# A minibinder against chemotaxis protein CheE

Let us begin with the starting design, a 67-residue minibinder whose three helices lay against a mostly helical surface of the chemotaxis protein CheE.

The target sequence: MTVLRIPVKSRLSTLIDRPGGVSVGVAVARAEANQATLKDQAMVVVDAALTQLLTTPAPSADDQDWVLRKIYVASNAVIDAAGPFSMTDLCQAAAGLCDLIDAHRDGPFDWRIVQSHAQAMRLLKDLPAEDETGRAALRDHLRQVVERKLGAAEA

The starting binder sequence: LSAFLESYFSPEEQEKIAKQLRKLLKVRKSELKDVDDPEEKRRLERIMRTLYEMLGGGDGSDFDFDD

The two are predicted to dock like this:
Amino acid sequence: MTVLRIPVKSRLSTLIDRPGGVSVGVAVARAEANQATLKDQAMVVVDAALTQLLTTPAPSADDQDWVLRKIYVASNAVIDAAGPFSMTDLCQAAAGLCDLIDAHRDGPFDWRIVQSHAQAMRLLKDLPAEDETGRAALRDHLRQVVERKLGAAEA
Amino acid sequence: LSAFLESYFSPEEQEKIAKQLRKLLKVRKSELKDVDDPEEKRRLERIMRTLYEMLGGGDGSDFDFDD
Repeated sequence: MTVLRIPVKSRLSTLIDRPGGVSVGVAVARAEANQATLKDQAMVVVDAALTQLLTTPAPSADDQDWVLRKIYVASNAVIDAAGPFSMTDLCQAAAGLCDLIDAHRDGPFDWRIVQSHAQAMRLLKDLPAEDETGRAALRDHLRQVVERKLGAAEA
Repeated sequence: LSAFLESYFSPEEQEKIAKQLRKLLKVRKSELKDVDDPEEKRRLERIMRTLYEMLGGGDGSDFDFDD
């Protein structure tokens, strides 16, 4: 049995008694404007975090733990900033990088992982939401990297 | 796709990924021709630069958006 999901807003737009007075219309417009402002501020945070990921050089053995913590914090900042705005693909990419850092044990971390995830996150931030083909390709590539890296480490 | 993917993907898989990224780059080049909004133009250019870098084009500093 297939259930058709129809957006409720579309069906209700013709006969809804919406004028609950000027305060309702103004409150909705102000809430929408406030959310747009908050999204712009959140995207500044995301851009700063992505810049940090893209410009941080590969660490030496002596500072790797500290640098990985810095990268972990930056990746979490992406999740925290973008999550409220339904940027699910971007947040999943950032979480994948965190998972790989969490799973890391000994030896040098493959810094190419940081660069590839940061590049994919930049694309997922900038690609139009309707570009599902591009988003799906990026999701699939990153998912495979995480699975292969964590699977290879699984004993 | 040169630096990072070689460790995790077969050559056949790498070529598939590269084809997907080149297709995305081609679509963005086509869209750039139709964009008048300066902010959307910069957004498309950032996308194209990142795709070029992922395809192994260095740091993207020599990328030509007008191709």

The binder's helix 1 and the loop after it sat against the target's R112 and the stretch from Q144 to K149. Helix 2 ran past the target's H141 and G134 to D131, while helix 3 covered the target's Q119, L123, D126 and L127.

All the structures and outcomes we will look at were predicted by a model, and none was tested in an experiment. Each trial made one edit to the best design so far, which I will call the baseline.

## Helices 1 and 3

The first trial was F4V, in helix 1, and the modelled interaction got stronger. The phenylalanine had rested against the target's R112, S116 and V145. Valine kept only R112, while the binder's Y8 gained packing against the target's R148. Perhaps the smaller side chain let the helix settle more comfortably. F4V went into the baseline.

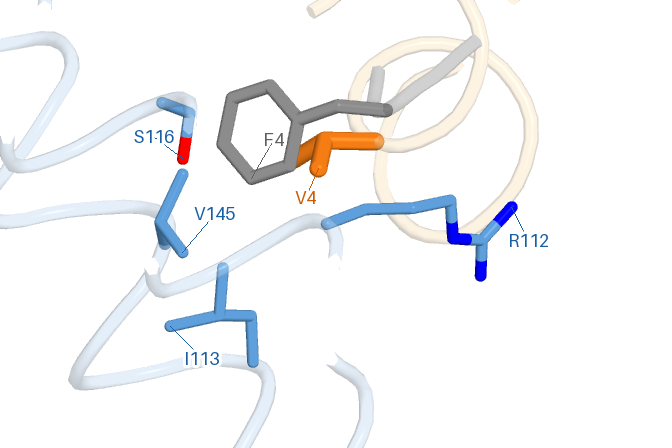
F4V beside the target's R112, I113, S116 and V145, with the old side chain in gray, the new one in orange and target residues in blue. Each close-up shows one of several predicted models, with close polar atoms joined by dashes; the text follows the consensus of the predictions, so the two can differ.

Next came I47Q, in helix 3, and computed binding went down sharply. Isoleucine had packed against the target's L123, D126 and L127. With glutamine, the model could not place the binder reliably, so there were no new contacts to read. A polar amide was probably a poor partner for those leucines, since burying it costs hydrogen bonds to water. We kept I47.

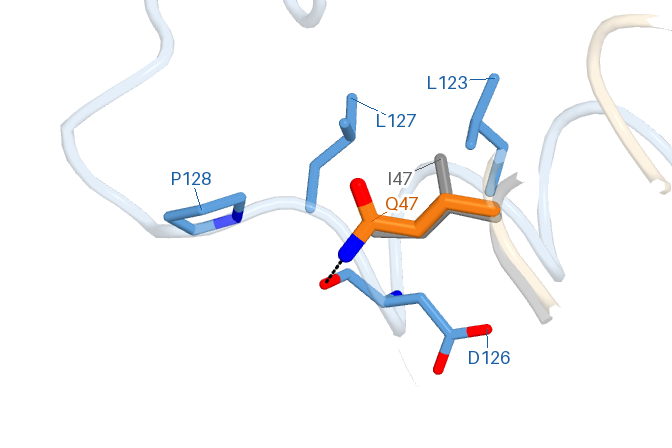
I47Q, shown with the target's L123, D126, L127 and P128.

Further along helix 3, E53R had a negative predicted effect. Both side chains only grazed the target's Q119. Elsewhere, the binder's L5 and M54 gained packing on the target's H141 and L138, respectively, and Y8 lost its hydrogen bond to the target's D110. Those shifts gave no clear explanation, though a positive charge near the target's R122 may have been unfavorable. The glutamate stayed.

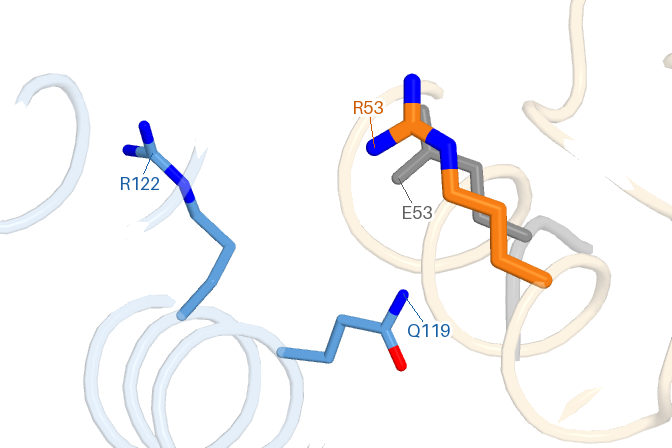
E53R, shown with the target's Q119 and R122.

## Helix 2 and the loop before it

With R28Y, in helix 2, computed binding went up. Arginine had formed a salt bridge with the target's D131. Tyrosine hydrogen-bonded to that same aspartate and also packed against the target's L127 and P128. The ring likely helped by covering nonpolar surface while its hydroxyl kept a polar link. In helix 1, V4 reached the target's I113 and L5 reached H141, while Y8 lost its bond to D110. R28Y was carried forward alongside F4V.

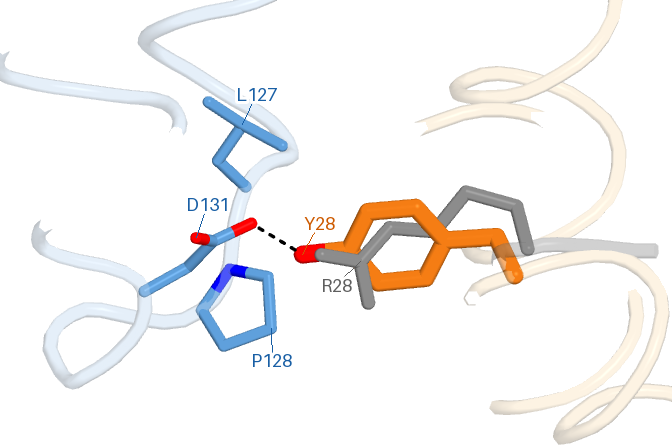
R28Y, shown with the target's L127, P128 and D131.

Q20H, in the same helix, made the modelled interaction much weaker. By this point the glutamine lay against the target's A137, and histidine did too. The differences were in helix 1, where L5 lost the target's H141 and Y8 traded packing on R148 for I113. A rigid ring may have nudged the binder out of place, but the local contact did not explain so large a drop. Q20 was retained.

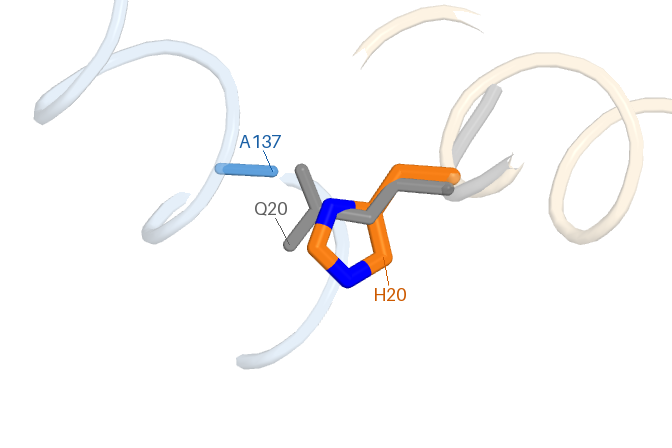
Q20H, shown with the target's A137.

In the loop, we had F9L, and the predicted effect was strongly negative. Phenylalanine had spanned the target's H141, Q144, V145 and R148, whereas leucine reached only Q144 and R148. The binder's Y8 regained its bond to D110, but R43 lost a hydrogen bond to the backbone of the target's L127. Leucine is hydrophobic too, so the site seemed to need the breadth of the ring. F9 stayed.

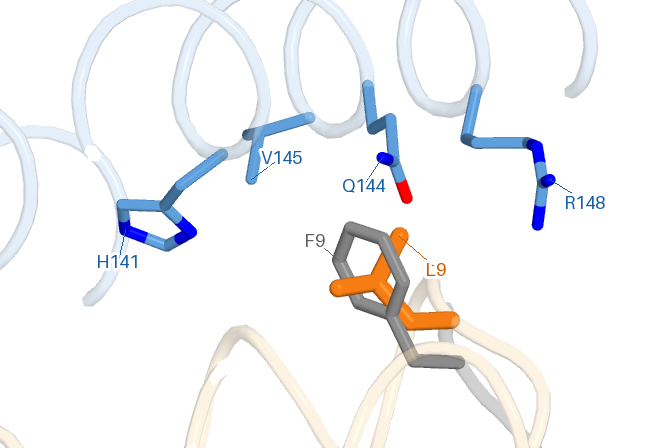
F9L, shown with the target's H141, Q144, V145 and R148.

After D34A, in helix 2, computed binding was about the same. Neither aspartate nor alanine made steady contact with the target, so removing the charge apparently cost the interface little. The edit was not adopted.

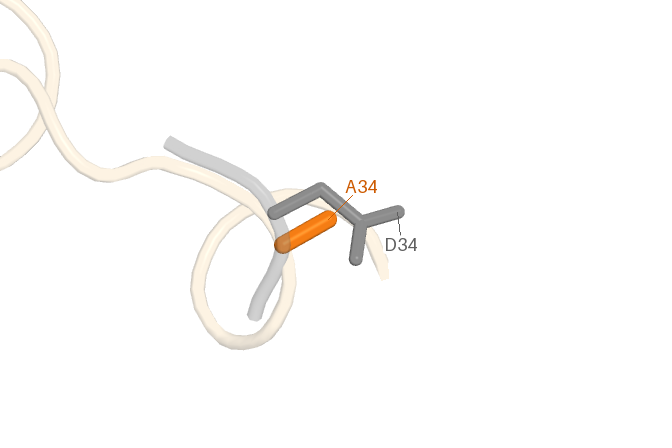
D34A, with no target residue near enough to be drawn.

Near the start of helix 2 came E13W, and the modelled interaction got far weaker. Glutamate had formed a salt bridge with the target's R148. Tryptophan gave that up and packed on the target's H141 and V145, while the binder's F9 lost its hold on H141. Notice that the large ring moved onto surface F9 already used. It plausibly displaced a useful neighbor as well as removing a charge pair. We kept E13.

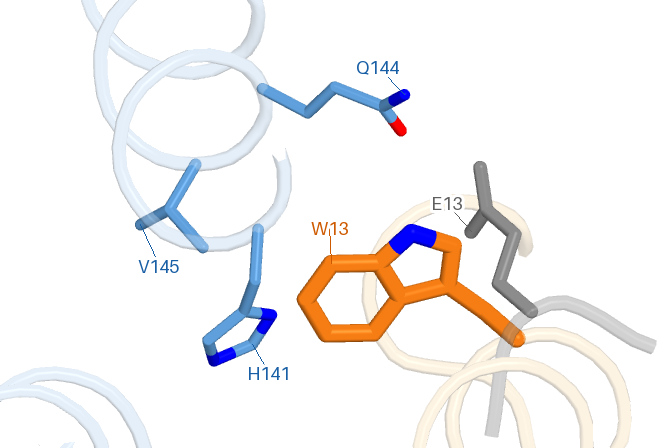
E13W, with the old binder laid onto the new pose and the target's H141, Q144 and V145 drawn.

## Helix 3, the loop and the amino terminus

For R46N, in helix 3, the predicted effect was essentially neutral. Arginine had made a salt bridge with the target's D126, which the shorter asparagine hardly reached. Salt bridges exposed to water often contribute little, and that may have been the case here. The baseline kept its arginine.

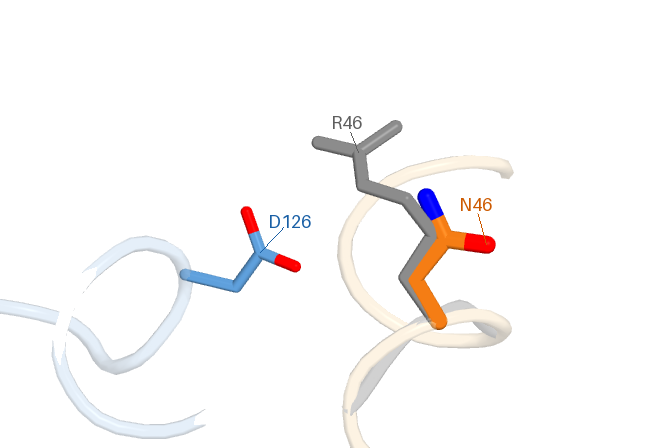
R46N, shown with the target's D126.

Back in the loop, F9M sent computed binding down steeply. Methionine kept the target's H141 and Q144 but lost V145 and R148. As with leucine, the binder's Y8 bonded to D110 and R43 lost the backbone of L127. Both replacements covered only part of the patch, and both lost V145, which supported the idea that a broad aromatic face mattered. Phenylalanine remained.

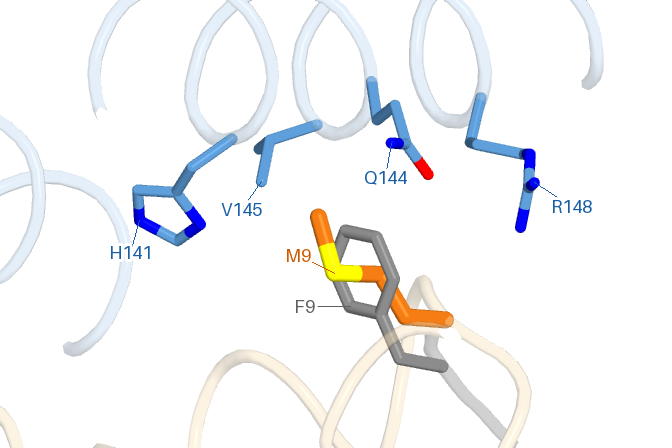
F9M, shown with the target's H141, Q144, V145 and R148.

Then came L51N, in helix 3, and the modelled interaction became much weaker. Leucine had packed against the target's L123, and with asparagine no dependable arrangement of the complex emerged. This echoed I47Q one helical turn away, suggesting that the surface around L123 needed nonpolar partners. L51 was kept.

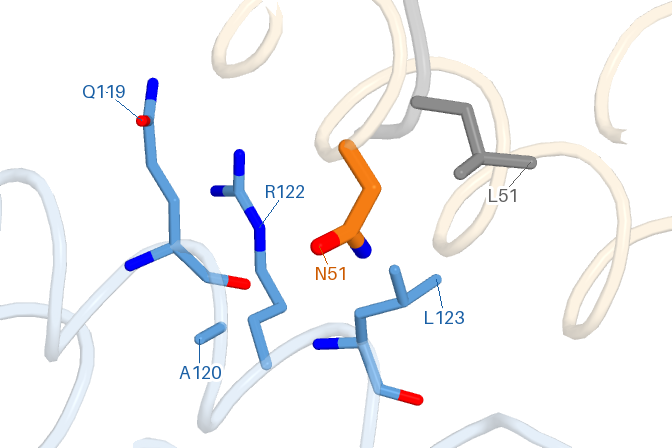
L51N, with the variant laid onto the earlier design's pose and the target's Q119, A120, R122 and L123 drawn.

At the start of helix 1, the predicted effect of A3E was negative. Alanine had packed on the target's R112 and hydrogen-bonded to it through the backbone. You might expect glutamate to pair with that arginine, but it made no lasting target contact. The binder's V4 also lost I113, and L5 lost H141, as though this end of the helix had loosened. We stayed with alanine.

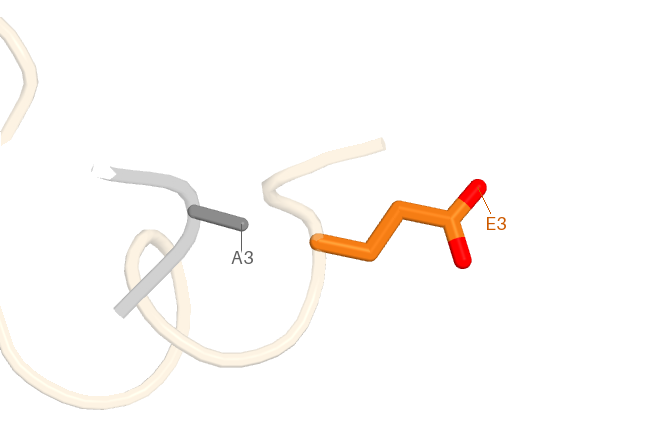
A3E, with the old binder laid onto the new pose and no target residue close enough to be drawn.

## Helices 1 and 2

I17F, in helix 2, made the modelled interaction stronger. Isoleucine had packed against the target's H141. Phenylalanine kept that contact and extended to the target's L138. The larger ring appeared to fill available space with nonpolar packing, and no other contact was lost. I17F joined F4V and R28Y in the baseline.

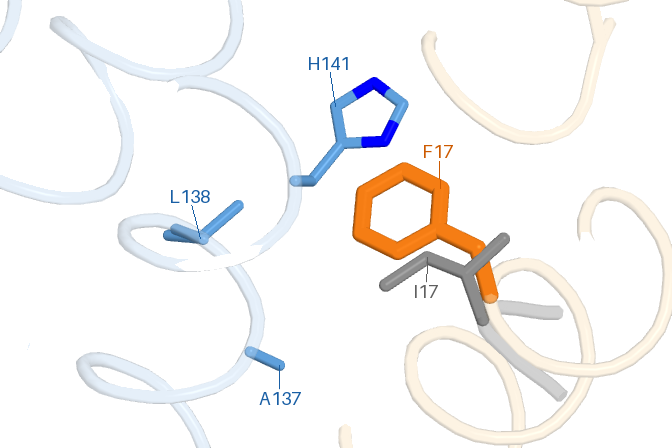
I17F, shown with the target's A137, L138 and H141.

With Y8L, in helix 1, computed binding hardly moved. Tyrosine had packed on the target's R148 and K149, while leucine packed on V145 and R148. The backbone hydrogen bond to R148 survived, although the binder's A3 and L5 lost packing on R112 and H141. Gains and losses may have balanced, and the ring did not seem essential here. The baseline kept Y8.

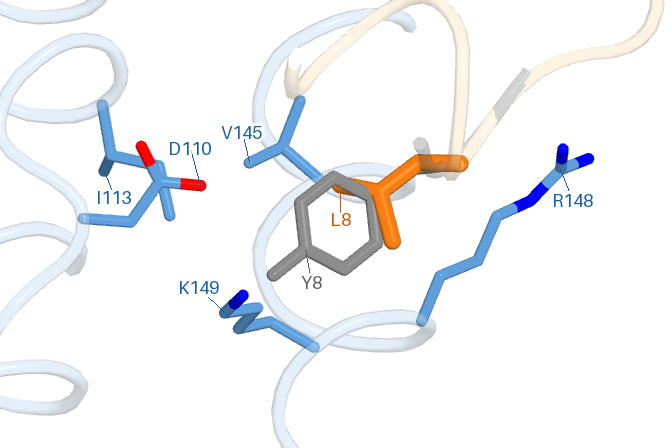
Y8L, shown with the target's D110, I113, V145, R148 and K149.

V27K, in helix 2, left the modelled interaction about as strong as before. Valine had no steady partner on the target. Lysine formed a salt bridge with the target's D131, and the binder's Y8 recovered its bond to D110. As with position 46, a peripheral charge pair seemed to count for little, perhaps because water competed for both partners. The edit was set aside.

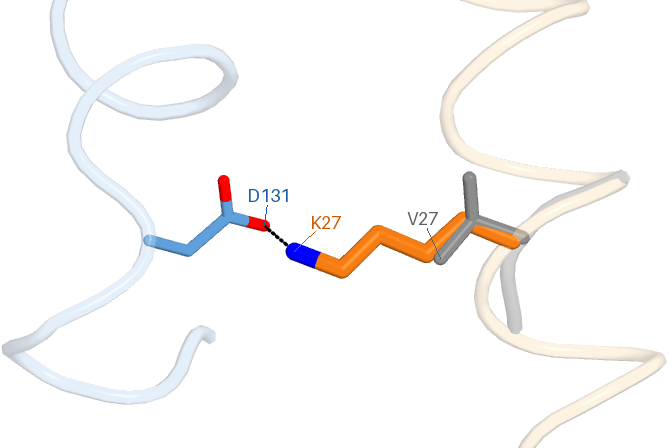
V27K, shown with the target's D131.

We returned to position 17 with F17M, and computed binding went down. Methionine still touched the target's H141 but lost L138, and the binder's Q20 lost its packing on A137. Neither isoleucine nor methionine had reached L138, which suggested that this contact was part of phenylalanine's advantage. F17 stayed.

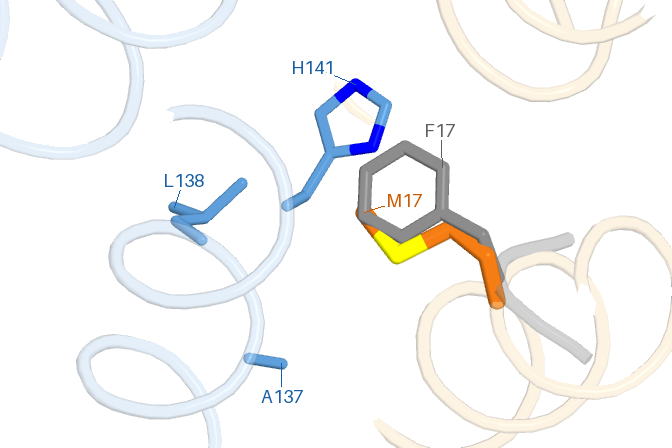
F17M, shown with the target's A137, L138 and H141.

## Helix 3 and the loop beyond it

K41R, early in helix 3, had no appreciable predicted effect. The edit preserved the positive charge, and neither side chain held a steady contact with the target. The baseline was unchanged.

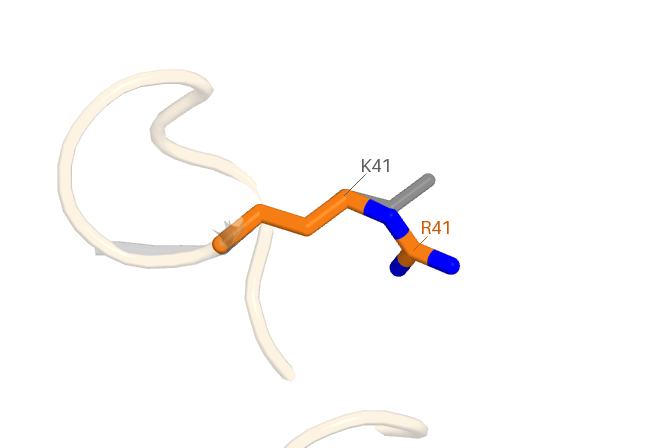
K41R, with no target residue within drawing range.

With L51I, computed binding stayed roughly level. Isoleucine packed against the target's L123, just as leucine had. Set beside the asparagine result, this suggested that nonpolar character mattered more here than the exact branching. Leucine was retained.

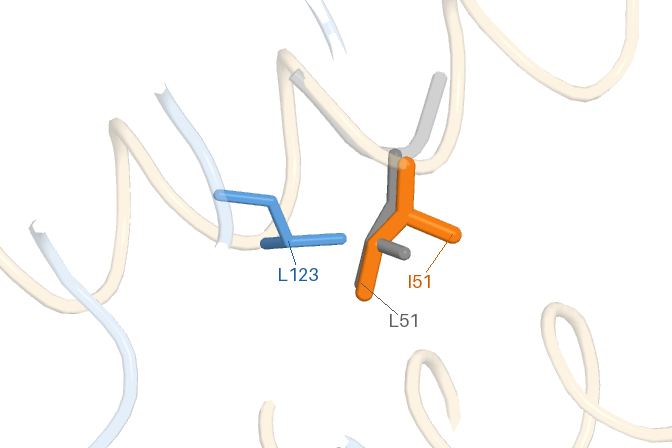
L51I, shown with the target's L123.

In the binder's acidic tail, D64N left the modelled interaction much as it was. Neither aspartate nor asparagine engaged the target steadily, so this charge seemed to have little role at the interface. The edit was not carried forward.

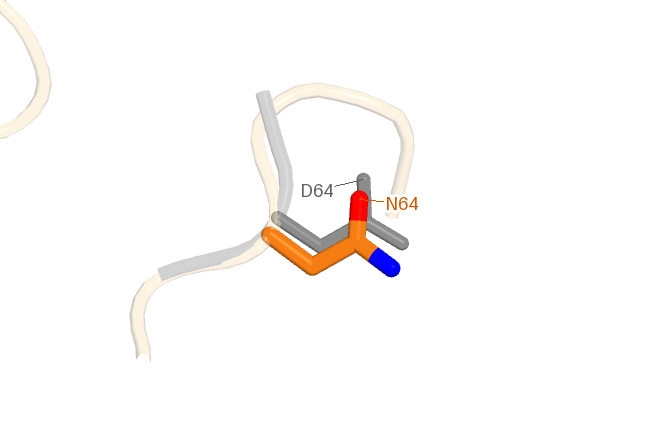
D64N, with no target residue close enough to appear.

## The complex as a whole

The best design overall carried F4V, R28Y and I17F. Its computed binding was far stronger than that of the starting design, and its interface was predicted with confidence.

The final binder sequence: LSAVLESYFSPEEQEKFAKQLRKLLKVYKSELKDVDDPEEKRRLERIMRTLYEMLGGGDGSDFDFDD

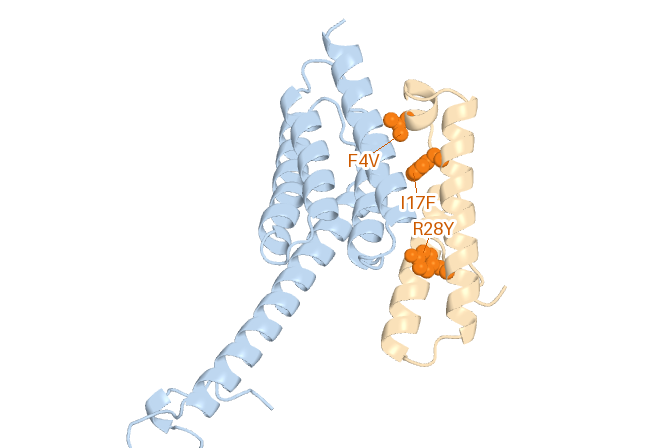
The whole final complex, with the target in pale blue, the binder in pale orange and the side chains that differ from the start as orange spheres.

So what did this target want from a binder? The predictions favored nonpolar cover for the target's L123 and L127, with isoleucine at binder position 47 and leucine or isoleucine at 51. They favored phenylalanine at 9, across the target's H141, Q144, V145 and R148, and again at 17, reaching L138 and H141. Tyrosine suited position 28, where it combined packing on the target's L127 and P128 with a hydrogen bond to D131.

Near the target's R112, the predictions preferred small side chains, with alanine at binder position 3 and valine at 4. They also favored keeping glutamate at 13, paired with the target's R148, glutamine at 20, and glutamate at 53, which formed a salt bridge with the target's R122 in the final model.

The changes they argued against were polar amides at 47 or 51, leucine or methionine at 9, methionine at 17, tryptophan at 13, histidine at 20, glutamate at 3 and arginine at 53. Salt bridges from positions 27 and 46 made little predicted difference. Overall, the predictions favored nonpolar side chains sized to each patch of the target, with the glutamate opposite R148 left in place.